Designing an antibody Fv against a PadR family transcriptional regulator

The target was a PadR family transcriptional regulator from Bacillales: MKMKDNWTFQLKKGSFELAILFLLHSEPMYGYEITKRLKETEELSISGGAIYPILNRMYKKGFINFYWGESDKGPPKKYYYINELGLKTLRSRMDTYQKVYKALSSLGGDKIDS

The starting Fv, numbered sequentially along each chain, was: VH: QVQLQESGPGLVKPSETLSLTCTVSGGSISSDNYLWGWIRQPPGKGLEWIGSILITVLPFYNPSLKSRVTISVDTSKNQFSLKMNSMTAADTAVYYCARTGKLQDEDSGKYQLNYFAYWGQGTLVTVSS VL: QSALTQPPSVSGAPGQRVAISCTGSSALIKKSTSVHWYQQLPRTAPKLLIYGSSNRPSGVPDRFSGSQSGTSASLVITGLQPEDEADYFCQSYQKKFLIAVFGTGTKVTVL

A model of the two together, with the target as the first chain:
């Protein structure tokens, strides 16, 4: 299988932290739950095992925390939640994302489509 | 030790909005892994959880009250607040603010920690014309 | 929504044993769910009495004990004393341990 466009891969990879912050800004979620929500969109889809290194990195950066919830079946679940730094980061990165998109669009406007 | 004190009006007219503030001392409202909650008790009746907020940013509400309740935090004043719209006589109650225990035990990962460990004294709110 | 049911009142003479039940649906009380208990003395705020179904916080006498079986939890007071005359509430949680649910309350009367 040929490798996909590296630019598209890097864009998707760089979007996972922002996507996770969006999911967690409304309620806590455990890793499987986050994976399920991301898989609802092809552009943000991620394998189940790949979510955990990203979550650990976000925890170490101080964007999220967690609490343990007991489970009737299987081991306890880690419920991740956004903290205050995480919410500030979400807002800042979304603002930056929108500004970059607008700036790129204004360079070409409608000319690419013609 | 963490201490909680409610403040706000004791009398509210029907259909108006209740605003209560809980002032926190001996600890920070910004501390991780606590729920900061509002609970009420109509005279002679039981306790009803209104809602809680996790780490200043994530509120959770009693589904029966959700449409008219907002809980928010002012970190600069070390306070959290309750706003409840469309008050009726049925909303007459003592209102308590409270904080849970730490949601997780640091080293063990054990969890039975969503109990309310610290309570304010309570403030009576009467809804009357 | 789901409710936790307690008897409205129980009574006992000094030195006796009383038990307070807390019964709910499997959504509220099951093997993996902790139940907490609060004591409310007259004209005071509730005070944590038992957490995690059976643990006593510092300062709570050992005559108070809690247990859980099936969809029921129980608070037992042995050696009942006049100062135990109070209202007692159980509590559990729903939805990721974030939505608190209180029991209907039990008045303990010391005869």
């Amino acid at each position: 299988m040929k490798m996909k466009d590296n630019w598209t891969f890097q864009l998707k990879k760089g979007s996972f932290e922002l996507a996770i912050l969006f999911l967690l800004h409304s309620e806590p979620m455990y890793g499987y739950e986050i994976t399920k929500r991301l898989k609802e969109t092809e552009e943000l889809s991620i394998s189940g095992g790949a979510i955990y290194p990203i979550l650990n990195r976000m925890y170490k950066k101080g964007f999220i925390n967690f609490y343990w919830g007991e489970s009737d079946k299987g081991p306890p679940k880690k419920y991740y939640y956004i903290n205050e730094l995480g919410l500030k980061t979400l807002r800042s990165r979304m603002d930056t994302y929108q500004k970059v998109y607008k700036a790129l669009s204004s360079l070409g406007g409608d000319k690419i489509d013609s | 030790q963490v201490q909680l004190q409610e403040s706000g009006p004791g009398l509210v007219k029907p259909s108006e909005t209740l605003s209560l503030t809980c002032t926190v001392s001996g600890g920070s409202i910004s501390s991780d892994n606590y729920l900061w909650g509002w609970i009420r008790q109509p005279p002679g009746k039981g306790l009803e959880w209104i809602g809680s907020i996790l780490i200043t940013v994530l509120p959770f509400y009693n589904p029966s009250l959700k449409s008219r309740v907002t809980i928010s935090v002012d970190t600069s004043k070390n306070q959290f607040s309750l706003k409840m719209n469309s008050m009726t006589a049925a909303d007459t109650a003592v209102y308590y603010c409270a904080r849970t225990g730490k949601l997780q035990d640091e080293d063990s990962g054990k969890y039975q920690l969503n109990y309310f460990a610290y309570w304010g004294q309570g403030t009576l709110v009467t809804v009357s014309s | 929504q789901s409710a936790l049911t307690q008897p409205p009142s129980v009574s006992g003479a000094p030195g006796q044993r009383v038990a307070i039940s807390c019964t709910g649906s499997s959504a509220l009380i099951k093997k993996s769910t902790s139940v907490h208990w609060y004591q409310q003395l007259p004209r005071t705020a509730p005070k944590l009495l038992i957490y995690g179904s059976s643990n006593r916080p510092s300062g709570v006498p050992d005559r108070f004990s809690g247990s859980q079986s099936g969809t029921s939890a129980s608070l037992v007071i042995t050696g009942l004393q006049p100062e135990d005359e109070a209202d007692y509430f159980c509590q559990s949680y729903q939805k990721k341990f974030l939505i608190a649910v209180f029991g209907t309350g039990t008045k303990v009367t010391v005869l």

All structures and binding changes here were predicted by computation, not measured.

1. The first candidate changed VH D to S at position 32 and ranked lower than the start. Serine kept the hydrogen bond to target N65 and added a backbone hydrogen bond to target Y81. However, VH Q104 lost its packing against target W68, so the cost may have been indirect.

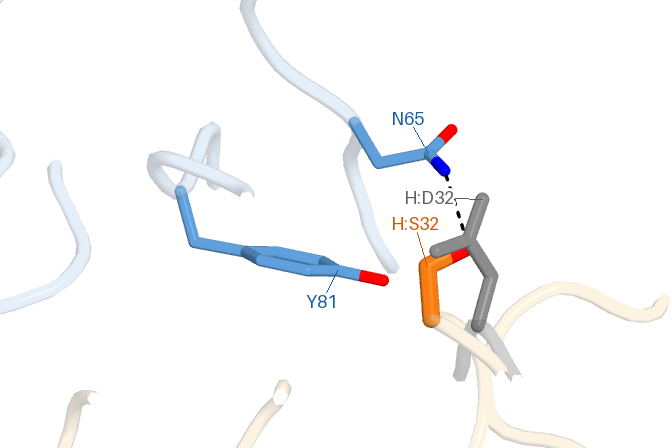
VH D (gray) to S (orange) at position 32, with target N65 and Y81 (blue). Dashes in these pictures mark polar contacts in a single prediction; some don't hold up in repeat predictions, and the text doesn't count them.

2. Mutating VL F to L at position 97 was predicted to destabilize the complex. The ring had rested against target G69, E70 and Y79, whereas leucine reached Y67 and G69. Packing was also lost elsewhere, suggesting that the smaller side chain supported the interface less well.

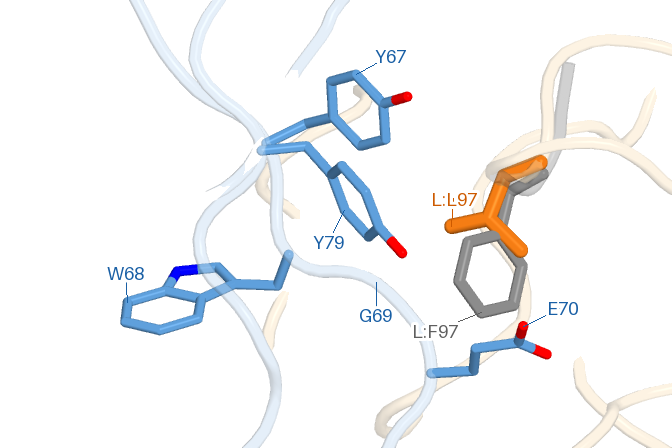
VL F to L at position 97, with target Y67, G69, E70 and Y79.

3. This candidate combined VH D to E at position 107, K to R at 110 and Y to T at 111 with VL Y to A at 93. Predicted affinity rose, and it became the running best. Of the replaced residues, only VH Y111 had made steady contact, with target W68, G69 and P76; threonine merely grazed that area. The contacts did not explain the gain, and no single mutation could be credited.

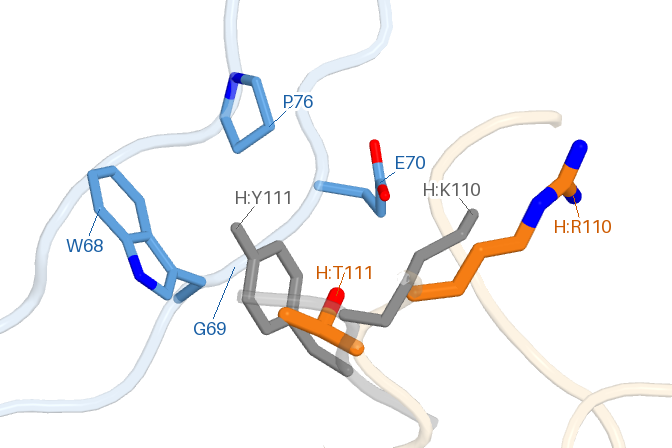
VH Y to T at position 111 and K to R at 110, with target W68, G69, E70 and P76.

4. VH S to D at position 31 was disfavored by the calculation. Neither residue held a steady target contact, but neighboring VH D32 and N33 lost hydrogen bonds to target Y81, and VH N33 also lost its bond to the target F66 backbone. The added charge may have disturbed the loop.

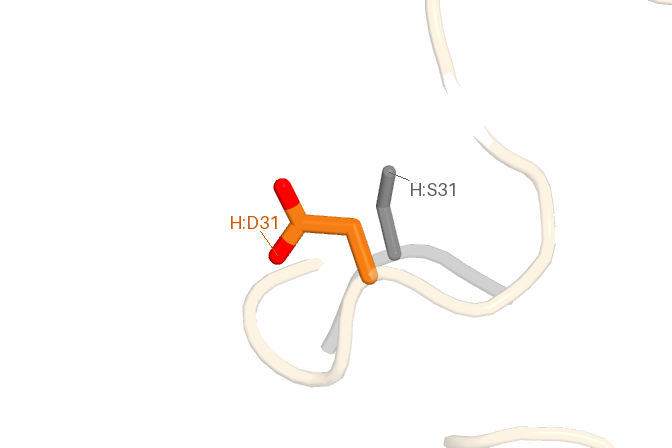
VH S to D at position 31, with no target residue near enough to draw.

5. VL K to G at position 95 was predicted to stabilize the complex and was carried forward. Lysine had no lasting contact, and glycine only brushed target E70. Elsewhere, VH Q104 gained a hydrogen bond to target N65 and VH T111 settled against target G69 and P76, although VH I55 and T56 lost contacts. Glycine's flexibility may have let the loops seat differently.

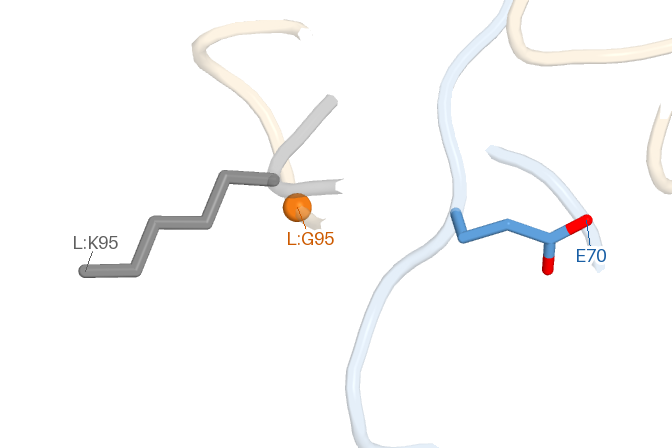
VL K to G at position 95, with target E70 and the old binder overlaid on the new pose.

6. With VH T to N at position 111, predicted affinity fell. Threonine had by now packed against target W68, G69, E70 and P76 and hydrogen-bonded to E70; asparagine kept only the E70 packing. VH Q112 also lost its bonds to the target backbone at W68 and E70. The branched threonine probably fitted this surface better than an amide.

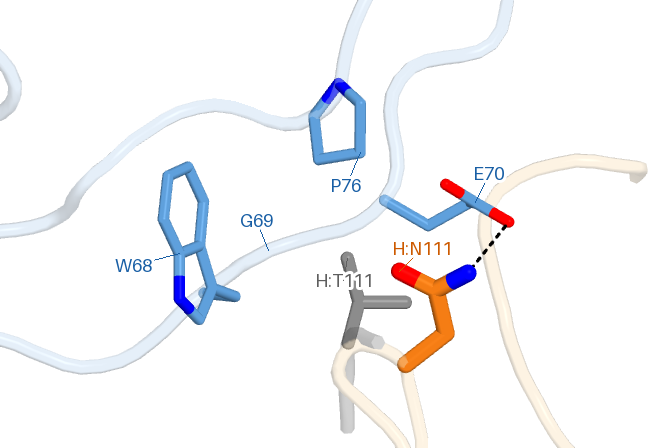
VH T to N at position 111, with target W68, G69, E70 and P76.

7. VH N to S at position 33 and R to Y at 110 came with VL S to P at 32 and L to N at 98. The candidate ranked far lower. VH S33 lost asparagine's hydrogen bonds to target F66 and Y81, and VL P32 traded a bond to target E70 for packing against P76. VH Y110 gained packing, and VL N98 still met target Y67. The missing hydrogen bonds were a plausible cause, though no mutation was isolated.

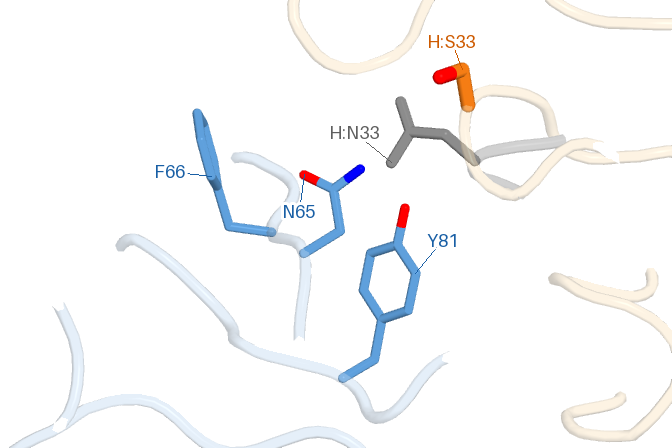
VH N to S at position 33, with target N65, F66 and Y81.

8. The next candidate carried VH D to N at position 32, L to P at 54 and L to R at 103, plus VL F to M at 97. It was strongly disfavored. The original residues had engaged target N65, Y81, Y67 and E27, but the new complex could not be placed reliably. Proline may have distorted its loop, or arginine may have suited a leucine's packing site poorly.

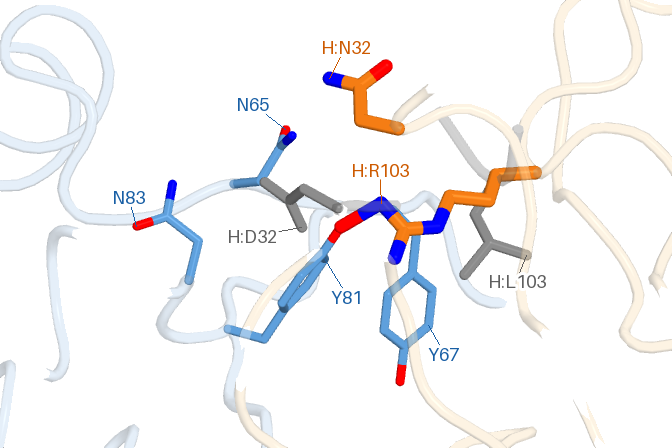
VH D to N at position 32 and L to R at 103, with target N65, Y67, Y81 and N83.

9. VL S to W at position 32 left predicted affinity about the same and was not kept. A hydrogen bond to target E70 gave way to packing against target G74, P75 and P76. The broad ring, with gains elsewhere, apparently offset the lost contacts around E70.

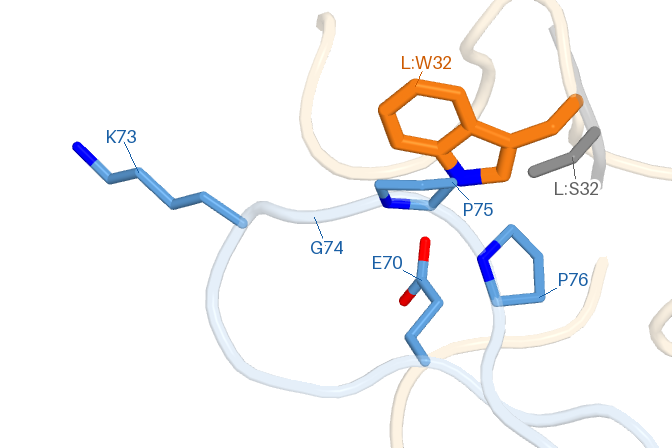
VL S to W at position 32, with target E70, G74, P75 and P76.

10. VL S to D at position 32 made predicted affinity fall sharply. The hydrogen bond to target E70 vanished with no steady replacement, and VH Q112 stopped packing against that glutamate. Since tryptophan had been tolerated without the bond, repulsion between carboxylates was the likelier cause.

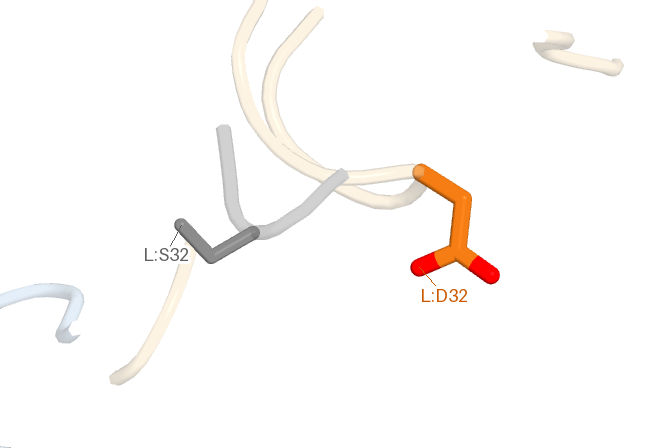
VL S to D at position 32, with the old binder overlaid on the new pose and no target residue near enough to draw.

11. VH D to H at position 32 and V to Y at 57 were combined with VL T to Y at 33 and F to K at 97. Together they were predicted to destabilize the complex greatly. VH Y57 reached widely, bonding to the target backbone at L24 and I82, but the pose shifted, VH N33 lost its bonds to target F66 and Y81, and VL K97 found no steady partner. The new contacts apparently failed to compensate, though individual effects were unresolved.

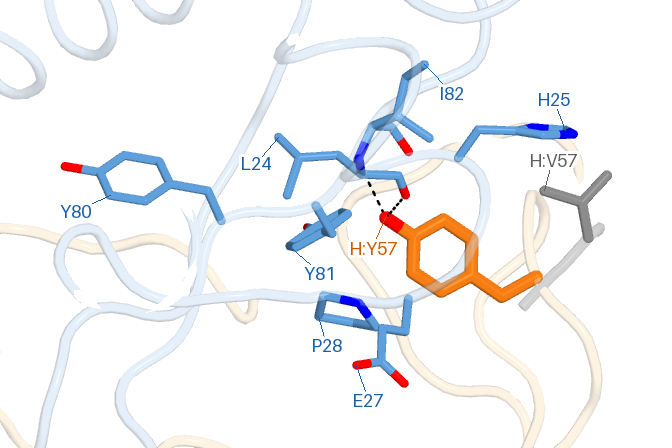
VH V to Y at position 57, with target L24, E27, P28, Y81 and I82.

12. This candidate joined VH D to H at position 105 and R to P at 110 with VL K to R at 30 and L to I at 98. It ranked far below the running best. The salt bridge from VL position 30 moved from target E70 to D72, while VH H105 and VL I98 kept their predecessors' contacts. VH P110 met target P76, but VH Q104 and T111 lost contacts. A strained loop or the relocated salt bridge could have contributed.

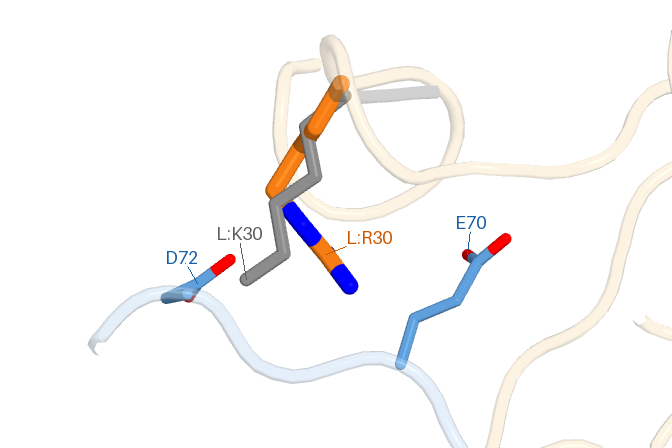
VL K to R at position 30, with target E70 and D72 and the old binder overlaid on the new pose.

13. Four VH mutations came together: I to Q at position 55, L to F at 58, L to S at 103 and D to M at 105. The calculation disfavored them. Each made new contacts, with VH F58 spreading across target H25 to P28, Y81 and I82. Yet VH position 103 stopped packing against target Y67, and VH D32 lost its hold on target Y81. Such losses may have outweighed the gains.

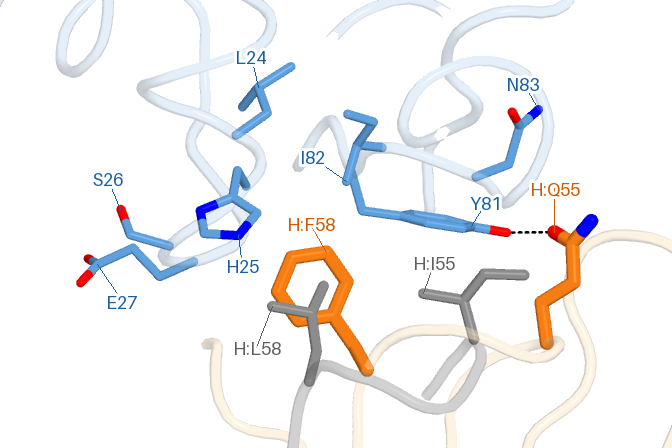
VH L to F at position 58 and I to Q at 55, with target H25, S26, E27, Y81, I82 and N83.

14. After VH I to L at position 55, the ranking was essentially unchanged, and the running best stood. Leucine lay against target N83 as isoleucine had, consistent with their similar size and chemistry, although VH V57 lost contact with target L87.

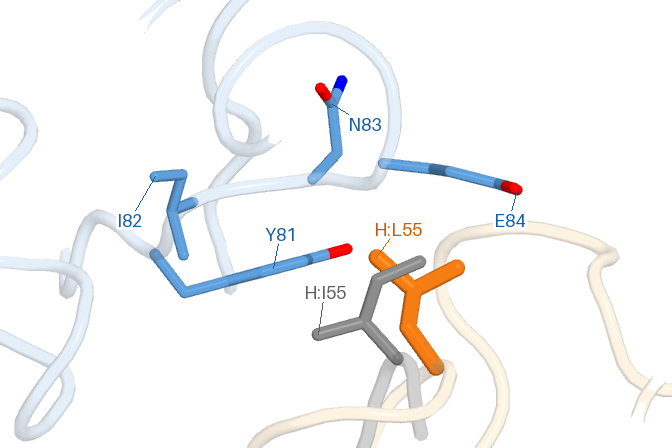
VH I to L at position 55, with target Y81, N83 and E84.

15. VH D to S at position 32 was tried again on the current running best. Predicted affinity held about level, and aspartate stayed. Its bonds to target N65 and Y81 gave way to a backbone bond to Y81 and packing against N83, while VH N33 lost backbone-mediated bonds. The contrast with the first candidate suggested that this mutation's effect depended on the surrounding sequence.

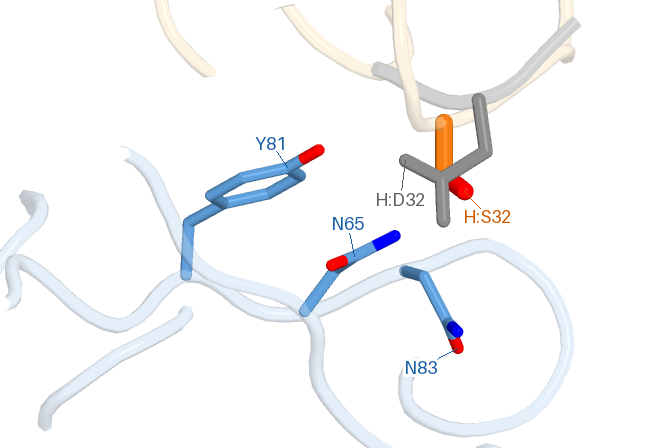
VH D to S at position 32, with target N65, Y81 and N83.

16. VH I to S at position 55 was favored by the calculation and entered the running best. Isoleucine had packed against target N83, whereas serine only skimmed target Y81 and E84. VH D32 and V57 now met target N83, and VH S30 hydrogen-bonded to target E84. A small polar residue probably let these neighbors approach, which the bulkier leucine had not allowed.

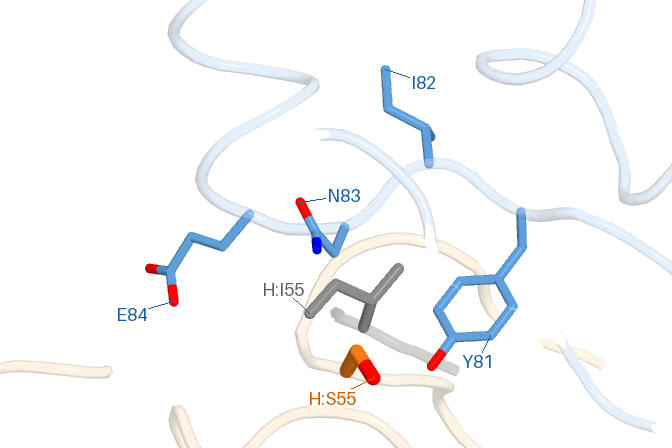
VH I to S at position 55, with target Y81, N83 and E84.

17. VH R to S at position 110 ranked alongside the running best and was not adopted. Arginine had hardly reached target W68, while serine packed against W68 and P76. VH T111 lost packing against target W68 and G69, so the gains and losses may have cancelled.

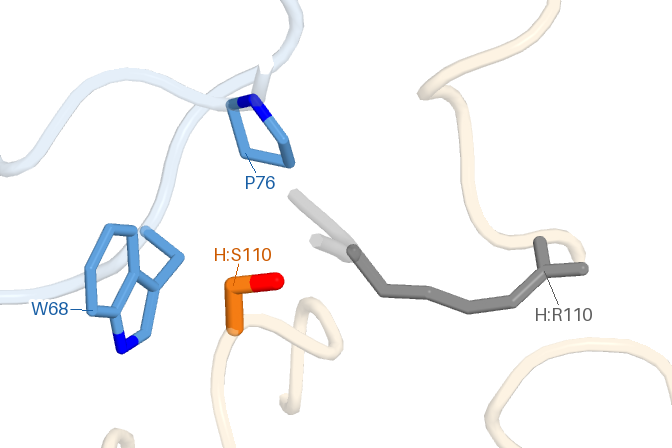
VH R to S at position 110, with target W68 and P76 and the old binder overlaid on the new pose.

Candidate 16 was the overall best and ranked far higher than the start, with a confidently predicted interface. It carried VH S55, E107, R110 and T111, and VL A93 and G95: VH: QVQLQESGPGLVKPSETLSLTCTVSGGSISSDNYLWGWIRQPPGKGLEWIGSILSTVLPFYNPSLKSRVTISVDTSKNQFSLKMNSMTAADTAVYYCARTGKLQDEESGRTQLNYFAYWGQGTLVTVSS VL: QSALTQPPSVSGAPGQRVAISCTGSSALIKKSTSVHWYQQLPRTAPKLLIYGSSNRPSGVPDRFSGSQSGTSASLVITGLQPEDEADYFCQSAQGKFLIAVFGTGTKVTVL

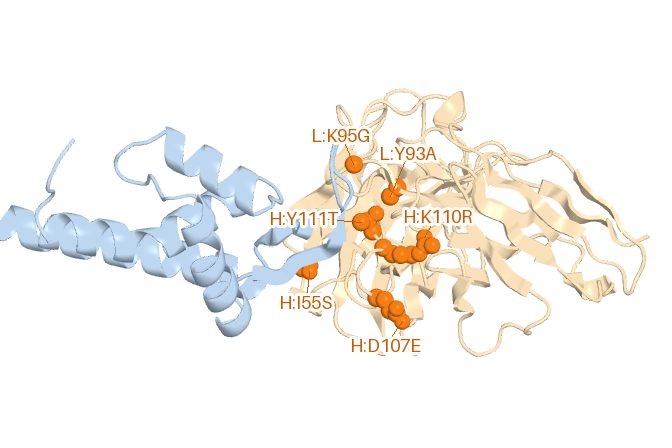
The final complex, with the target pale blue, the binder pale orange and side chains differing from the start as orange spheres.

The predictions favored hydrogen-bonding side chains along the target's strands: VH D32, N33 and Q104 around target N65, F66 and Y81, and VH T111 and Q112 along target W68 to E70. Hydrophobic residues supplied packing, with VH L54 against target Y81, VH V57 against target N83, E84 and L87, and VH L103 and VL L98 against target Y67. VH L58, VH F60 and VL F97 covered the target's E27 and P28 patch, and at VL 97 the aromatic ring was preferred to leucine. The acidic sites were met by positive charges or hydrogen-bond donors: VL K96 at target E27 and E33, and VL K30 and S32 at target E70. Many of these residues were never varied alone, so their roles rested on the modelled contacts.

Single mutations favored small residues at VH 55 and VL 95, even though these made little contact themselves. They disfavored asparagine at VH 111, aspartate at VH 31 and, most strongly, aspartate at VL 32 near target E70. Added bulk was not favored when it came with the loss of established hydrogen bonds to target Y81.